How can one protein surface satisfy a strand lined with charges and, beside it, the leucines of a helix? That was the problem posed by this site on a bacterial alpha-D-phosphohexomutase C-terminal domain-containing protein. Every structure and effect on binding described here came from computation, not experiment.

Target: MVKLDRRPSQLLNLLFSKVGAHYYDRIDTPFEGDRKSRENRIRSANPQTLGDLKVIQLDETDGFKFSLEDGGWLLIRFSGTEPIIRVYTETMHQDRVLTILEDGLRIAGLK

Starting nanobody: DVQLVESGGGLVQPGGSLRLSCAASESIFSGHNMAWYRQGPGEQRELVAVIFRNGGLLYADSVKGRFTISRDNAKNMVYLLMSNLRPEDTAVYYCNRNAEKPWGQGTQVTVSS

Computed backbone of the complex, before any changes:
Amino acid sequence: MVKLDRRPSQLLNLLFSKVGAHYYDRIDTPFEGDRKSRENRIRSANPQTLGDLKVIQLDETDGFKFSLEDGGWLLIRFSGTEPIIRVYTETMHQDRVLTILEDGLRIAGLK
Amino acid sequence: DVQLVESGGGLVQPGGSLRLSCAASESIFSGHNMAWYRQGPGEQRELVAVIFRNGGLLYADSVKGRFTISRDNAKNMVYLLMSNLRPEDTAVYYCNRNAEKPWGQGTQVTVSS
């Protein structure tokens, strides 16, 4: 039998604290120059932090997704049809949304 | 039927000031971040400033300290106060919420002596 250290209500509260406090926003911007060169810049940036949150990993399956230590992320994606870069974030820290987005723009060379 | 209208552009001398205005439909404006972009001669549009729906502000490094973006939520208006203008600020200025088509016609700013 699995031994639980907490009552069911405590486990439910812990779950809600992890999923109920996420803050999302985005910035879309045109860019000049070669897309492949811009992608290489982003790929090689290797940021240690974004919005003062530690970067855990980079996933390039669909754009450039940087996972953050709070369970959040920063996503940089190129439009397939227009010369537009889209920068998205979700984080547990409402006060860091702006700085995470600014850092994303900076590593893409658009700040 | 018109969703975005930029105005307030003109010819100014270096060091001068202008205040741009953007009238947006409620459907574009309400609950959304709004931004100013600009397109110089022979260039692509570039981001100038963002005002987030919660009041947060972001500026391109080239304009920080000289430009101020603001919004009036009651009137669905976005403004760009431009000070200490330079020849390199010459561009057509556009407002938009997420760089989405269709763009407005923009408003021309020309900084020349």
């Amino acid at each position: 039998m699995v031994k639980l250290d907490r009552r069911p209500s405590q486990l439910l509260n812990l779950l809600f604290s992890k999923v109920g406090a996420h803050y999302y926003d985005r910035i879309d911007t045109p860019f000049e120059g070669d897309r492949k060169s811009r992608e290489n810049r982003i790929r090689s940036a290797n940021p240690q932090t974004l919005g003062d949150l530690k970067v855990i990993q980079l996933d390039e399956t669909d754009g450039f997704k940087f996972s953050l230590e709070d369970g959040g992320w920063l996503l940089i994606r190129f439009s397939g049809t227009e010369p537009i870069i889209r920068v998205y974030t979700e984080t547990m820290h409402q006060d860091r949304v702006l700085t995470i987005l600014e850092d994303g723009l900076r590593i893409a060379g658009l700040k | 039927d018109v969703q975005l209208v930029e105005s307030g552009g003109g010819l100014v001398q270096p060091g001068g000031s202008l205040r741009l205005s953007c009238a947006a439909s409620e459907s574009i404006f309400s609950g959304h971040n709004m931004a100013w972009y600009r397109q110089g001669p022979g260039e692509q549009r570039e981001l100038v400033a963002v005002i987030f729906r919660n009041g947060g502000l972001l500026y391109a490094d080239s304009v920080k300290g000289r430009f101020t973006i603001s919004r009036d939520n009651a009137k669905n208006m976005v403004y760009l106060l431009m000070s200490n203008l330079r020849p390199e600020d010459t561009a057509v200025y556009y407002c938009n919420r997420n760089a989405e088509k269709p763009w407005g016609q923009g408003t021309q700013v020309t900084v020349s002596s």

Numbering runs sequentially along each chain, without an antibody scheme. Each mutant was made from the template, the best design so far.

The first mutant had proline in place of Asn33 (CDR1) and alanine in place of Arg53 (CDR2), which had held target Asp25 by a hydrogen bond and a salt bridge, respectively. Under these mutations, predicted affinity fell sharply. No reliable pose emerged, plausibly because neither new side chain could donate a hydrogen bond to the carboxylate.

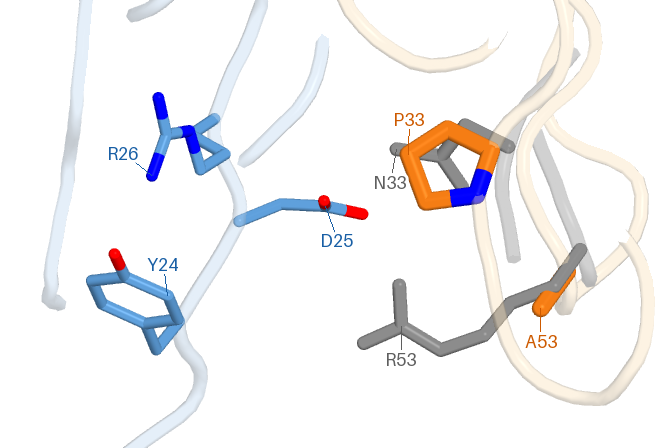
Proline and alanine (orange) in place of Asn33 and Arg53 (gray), with target Tyr24, Asp25 and Arg26 (blue). Here and below, any dashes link polar atoms that lie close in one sampled model; the description keeps to bonds found in a majority of the models.

Next came alanine in place of Val50 and phenylalanine in place of Leu58 (both CDR2), with threonine in place of Asn98 (CDR3). Val50 had grazed target Ile27, Leu58 had lain against target Leu98, Glu102, Leu105 and Lys111, and Asn98 had met target Asp28. The mutant was predicted to be strongly affinity-lowering. It could not be placed with confidence, leaving the cause open.

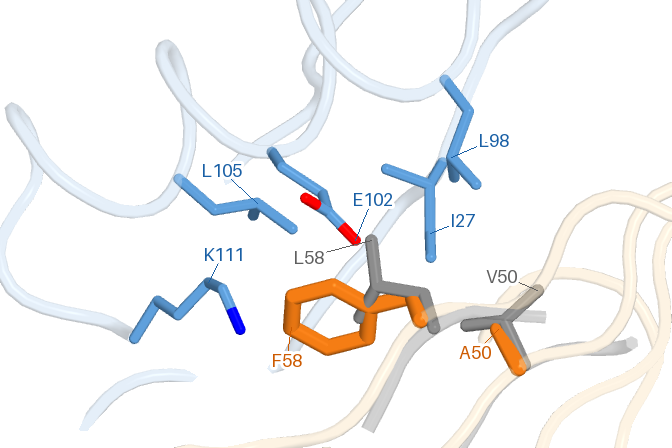
Phenylalanine and alanine in place of Leu58 and Val50, with target Ile27, Leu98 and Leu105.

Proline in place of Asn33 returned, with serine in place of Asn98 and glycine in place of Ala99. The originals had touched target Asp25, Asp28 and Pro30. Incorporating these was expected to reduce affinity greatly. The binding geometry was uncertain; proline restricts a backbone and glycine loosens it, so the loops may have changed shape.

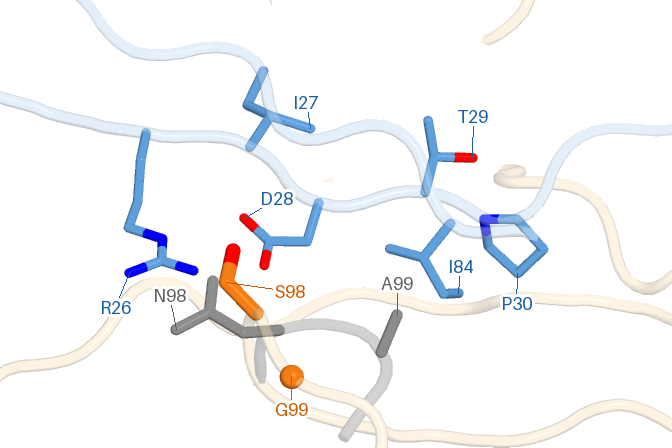
Glycine and serine in place of Ala99 and Asn98, overlaid on the template's pose, with target Asp28 and Pro30.

Another mutant put arginine in place of Asn33 and asparagine in place of Arg53, both partners of target Asp25, and histidine in place of Ala99, which had touched target Asp28 and Pro30. Computed affinity dropped steeply. Arg33 formed a salt bridge with target Asp25 and His99 added target Ile84, while Asn53 found no stable partner. Apparently the new contacts could not replace those lost.

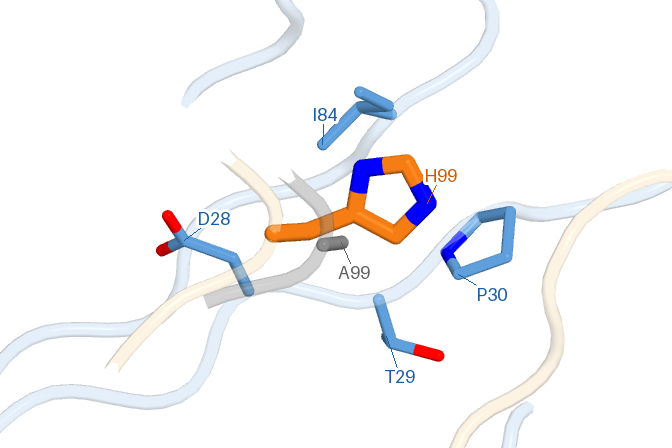
Histidine in place of Ala99, with target Asp28, Pro30 and Ile84.

In CDR2, leucine went in place of Phe52, which had covered target Asp25, Ile27, Leu98 and Leu101, and isoleucine in place of Leu57, which had brushed the target helix. The pair was modelled as affinity-enhancing and was carried forward. Leu52 retained only target Asp25, Ile57 stayed peripheral, and Asn33 gained a hydrogen bond to the backbone of target Arg26. Perhaps less bulk let CDR1 settle against the strand, although neither mutation was tested alone.

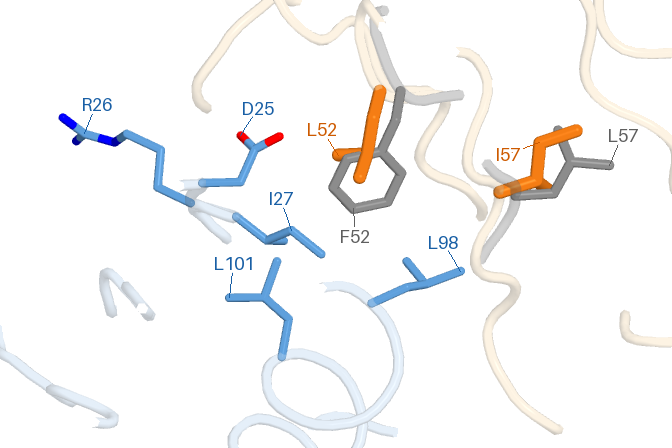
Leucine and isoleucine in place of Phe52 and Leu57, with target Asp25, Ile27 and Leu98.

Tryptophan in place of Gly56, which had skimmed target Leu98, accompanied glutamate in place of Asn98, beside target Asp28. Incorporating them was predicted to weaken binding severely. Glu98 paired with target Arg26, but Trp56 made no lasting contact, the pose shifted, and Leu58 left target Leu105. The salt bridge seemingly did not repay that displacement.

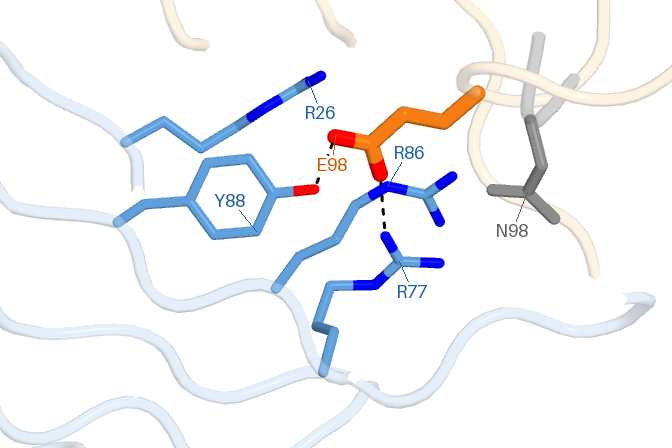
Glutamate in place of Asn98, the template overlaid on the new pose, with target Arg26 and Arg86.

Then came threonine in place of Asn33, serine in place of Gly56 and glutamate in place of Lys101 (CDR3). Asn33 had bonded to target Asp25 and Arg26, Gly56 had grazed target Leu98, and Lys101 had paired with target Glu82. Under these mutations, predicted affinity rose, and all three entered the template. Thr33 kept the bond to target Asp25, Ser56 met target Leu98, and Leu52 reached target Ile27, Leu98 and Leu101. Better packing may have outweighed the repulsion between Glu101 and target Glu82.

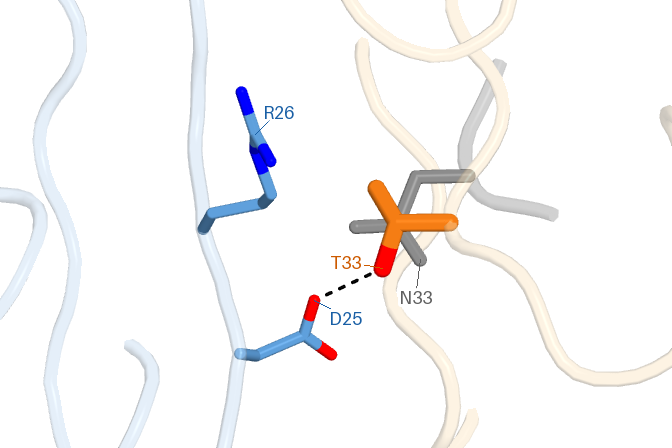
Threonine in place of Asn33, with target Asp25 and Arg26.

Threonine in place of Ile57, which had scarcely reached target Leu98, came with isoleucine in place of Leu58, which had rested on target Leu98, Glu102 and Lys111. This mutant was computed to be markedly affinity-lowering. No dependable complex resulted; branching near the backbone might fit poorly at position 58.

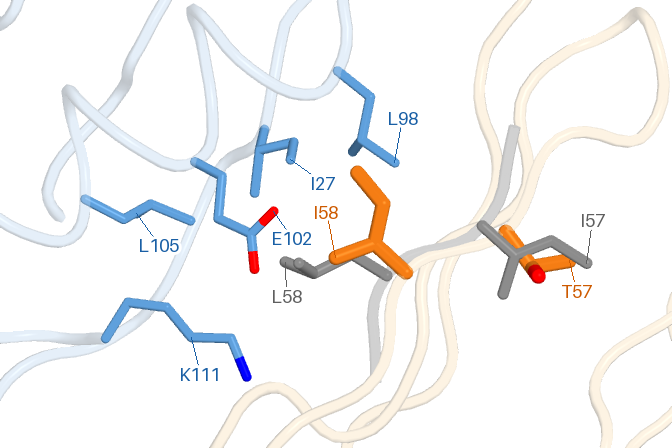
Isoleucine and threonine in place of Leu58 and Ile57, overlaid on the template's pose, with target Leu98 and Glu102.

Asparagine in place of Leu52 and threonine in place of Ser56 altered two neighbors of target Leu98, the first also touching target Asp25, Ile27 and Leu101. Incorporating both was expected to cut affinity sharply. The pose was unresolved, possibly because burying an amide among hydrocarbon side chains costs it its hydrogen bonds to water.

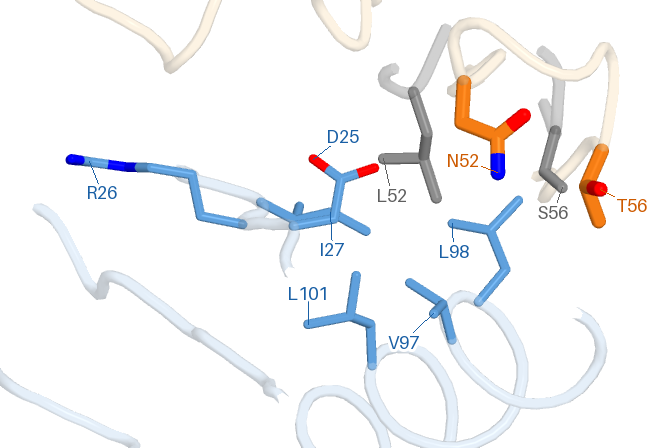
Asparagine and threonine in place of Leu52 and Ser56, with target Ile27, Leu98 and Leu101.

Phenylalanine in place of Leu52, on that same patch, was combined with threonine in place of the peripheral Ile57 and glutamine in place of Asn98, by now hydrogen-bonded to target Arg26 and, through its backbone, Arg86. Modelled affinity went far down. Phe52 kept leucine's partners, but Gln98 lost target Arg86, and Arg53 lost target Tyr24 and its backbone bond to Asp25. Extra bulk may have disturbed the fit along the strand.

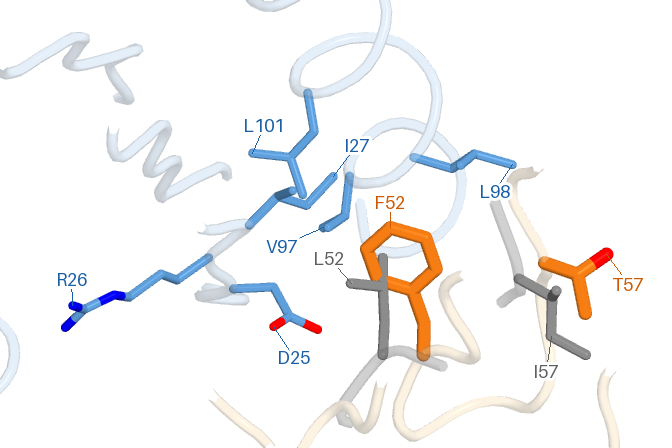
Phenylalanine and threonine in place of Leu52 and Ile57, with target Ile27, Leu98 and Leu101.

Alanine in place of Thr33, arginine in place of Leu52 and lysine in place of Arg53 changed residues that all touched target Asp25. The combination was predicted to be heavily affinity-lowering. It gave no trustworthy pose; likely liabilities were the missing hydroxyl and a charge aimed at the hydrophobic patch.

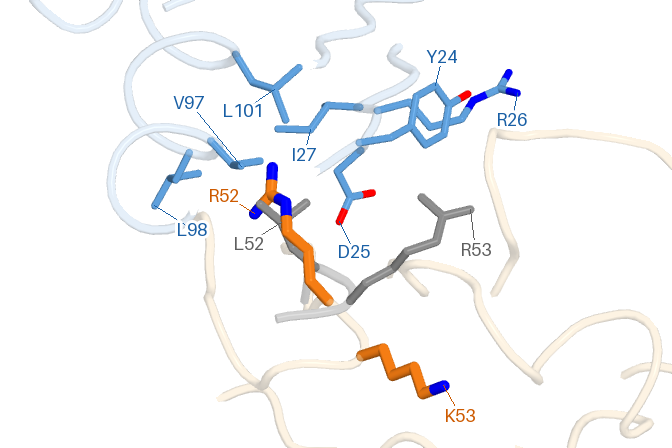
Arginine and lysine in place of Leu52 and Arg53, overlaid on the template's pose, with target Asp25 and Ile27.

Glycine went in place of Leu58, on the target helix, and valine in place of Tyr59, whose backbone had bonded to target Lys111. Incorporating them greatly reduced computed affinity. Placement was unreliable, perhaps because glycine left nothing to cover the helix.

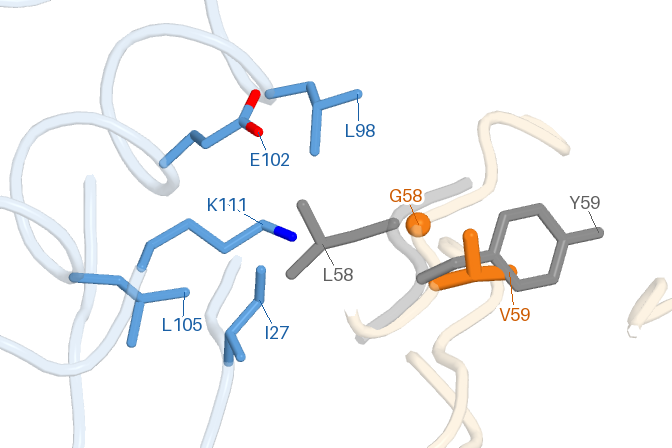
Glycine and valine in place of Leu58 and Tyr59, overlaid on the template's pose, with target Glu102 and Lys111.

Glutamine in place of His32 (CDR1) came with glycine in place of Ser56 and tyrosine in place of Ala99. His32 had lacked a steady partner, Ser56 had touched target Leu98, and Ala99 target Asp28 and Ile84. Under these mutations, predicted affinity went up, and this became the template. Tyr99 lay against target Pro30 and Ile84, while Gln32 stayed free and Gly56 only brushed the helix. A ring on nonpolar surface was a plausible benefit, though not an isolated one.

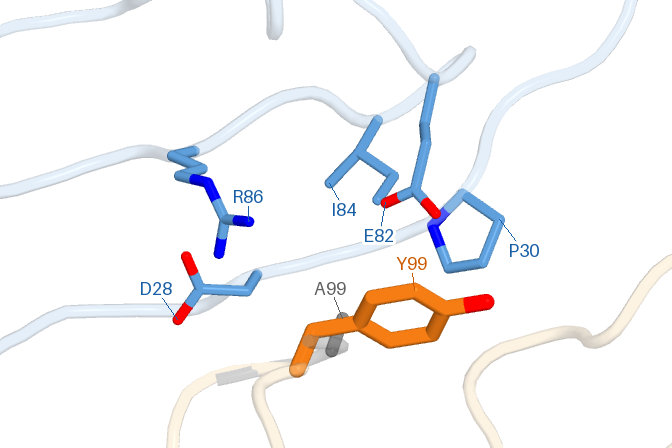
Tyrosine in place of Ala99, with target Pro30 and Ile84.

Phenylalanine in place of Leu52, on the hydrophobic patch, was next paired with serine in place of Asn98, the partner of target Arg26 and Arg86. The mutant was modelled as strongly affinity-lowering. Phe52 held the patch, but Ser98 hardly reached either arginine, Glu100 lost its salt bridge to target Arg26, and Arg53 again lost its backbone bond. A frayed polar network was the likely cost.

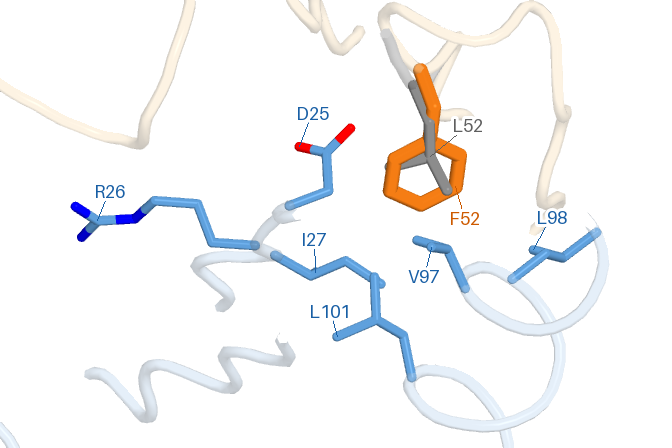
Phenylalanine in place of Leu52, with target Ile27, Leu98 and Leu101.

Aspartate in place of Thr33, glutamine in place of Gly56 and phenylalanine in place of Asn98 changed the neighbors of target Asp25, Leu98 and the two arginines, respectively. Incorporating them was expected to lower affinity drastically. No convincing pose was found; Asp33 could have repelled target Asp25, and phenylalanine lacked asparagine's amide.

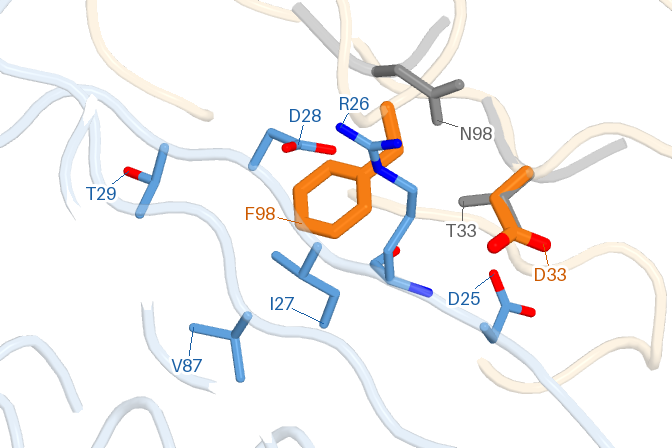
Phenylalanine and aspartate in place of Asn98 and Thr33, overlaid on the template's pose, with target Asp25 and Arg26.

Histidine went in place of Leu52, on the hydrophobic patch, with isoleucine in place of Asn98 and asparagine in place of Glu100, both partners of target Arg26. Predicted affinity plunged. The arrangement remained uncertain, conceivably because polarity was added at the patch and withdrawn beside the arginine.

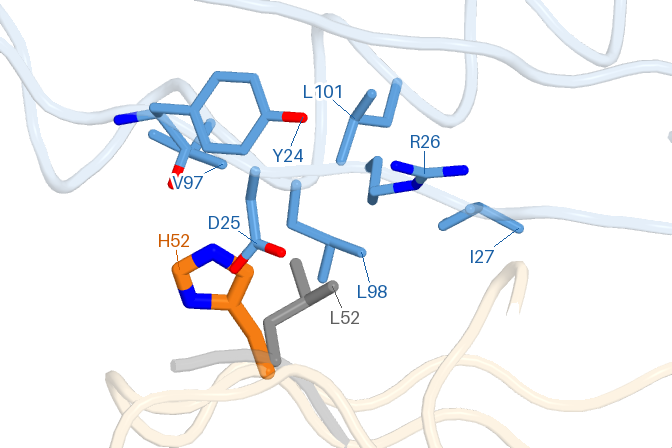
Histidine in place of Leu52, overlaid on the template's pose, with target Ile27, Leu98 and Leu101.

The best design thus carried Gln32, Thr33, Leu52, Ile57, Tyr99 and Glu101. Its interface was modelled confidently, and it was predicted to bind far better than the start.

Final nanobody: DVQLVESGGGLVQPGGSLRLSCAASESIFSGQTMAWYRQGPGEQRELVAVILRNGGILYADSVKGRFTISRDNAKNMVYLLMSNLRPEDTAVYYCNRNYEEPWGQGTQVTVSS

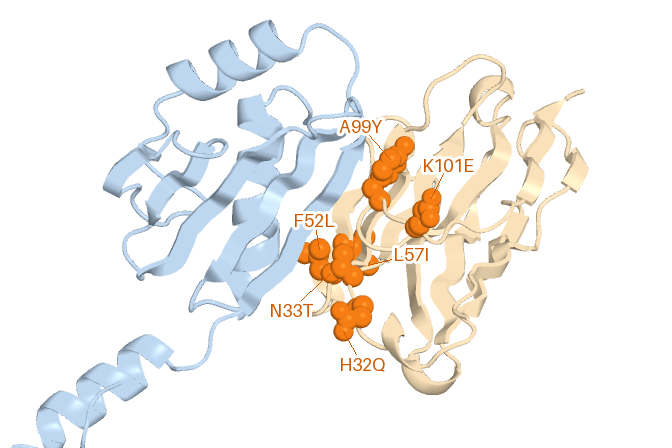
The final complex, target pale blue and binder pale orange, with mutated side chains as orange spheres.

The predictions favored polar partners for the target strand: binder Thr33 and Arg53 at target Asp25, and binder Asn98 and Glu100 at target Arg26. They favored leucine at binder position 52 against target Ile27, Leu98 and Leu101, leucine at 58 on the helix, and tyrosine at 99 against target Pro30 and Ile84. Framework Tyr37 and Gln44 bonded to the target backbone, and Asp61 paired with target Lys111. Since mutations always came in groups, these preferences remained inferences, as did the things to avoid in the binder: polar or charged residues at 52, proline or an acid at 33, and replacement of Arg53, Leu58 or Asn98.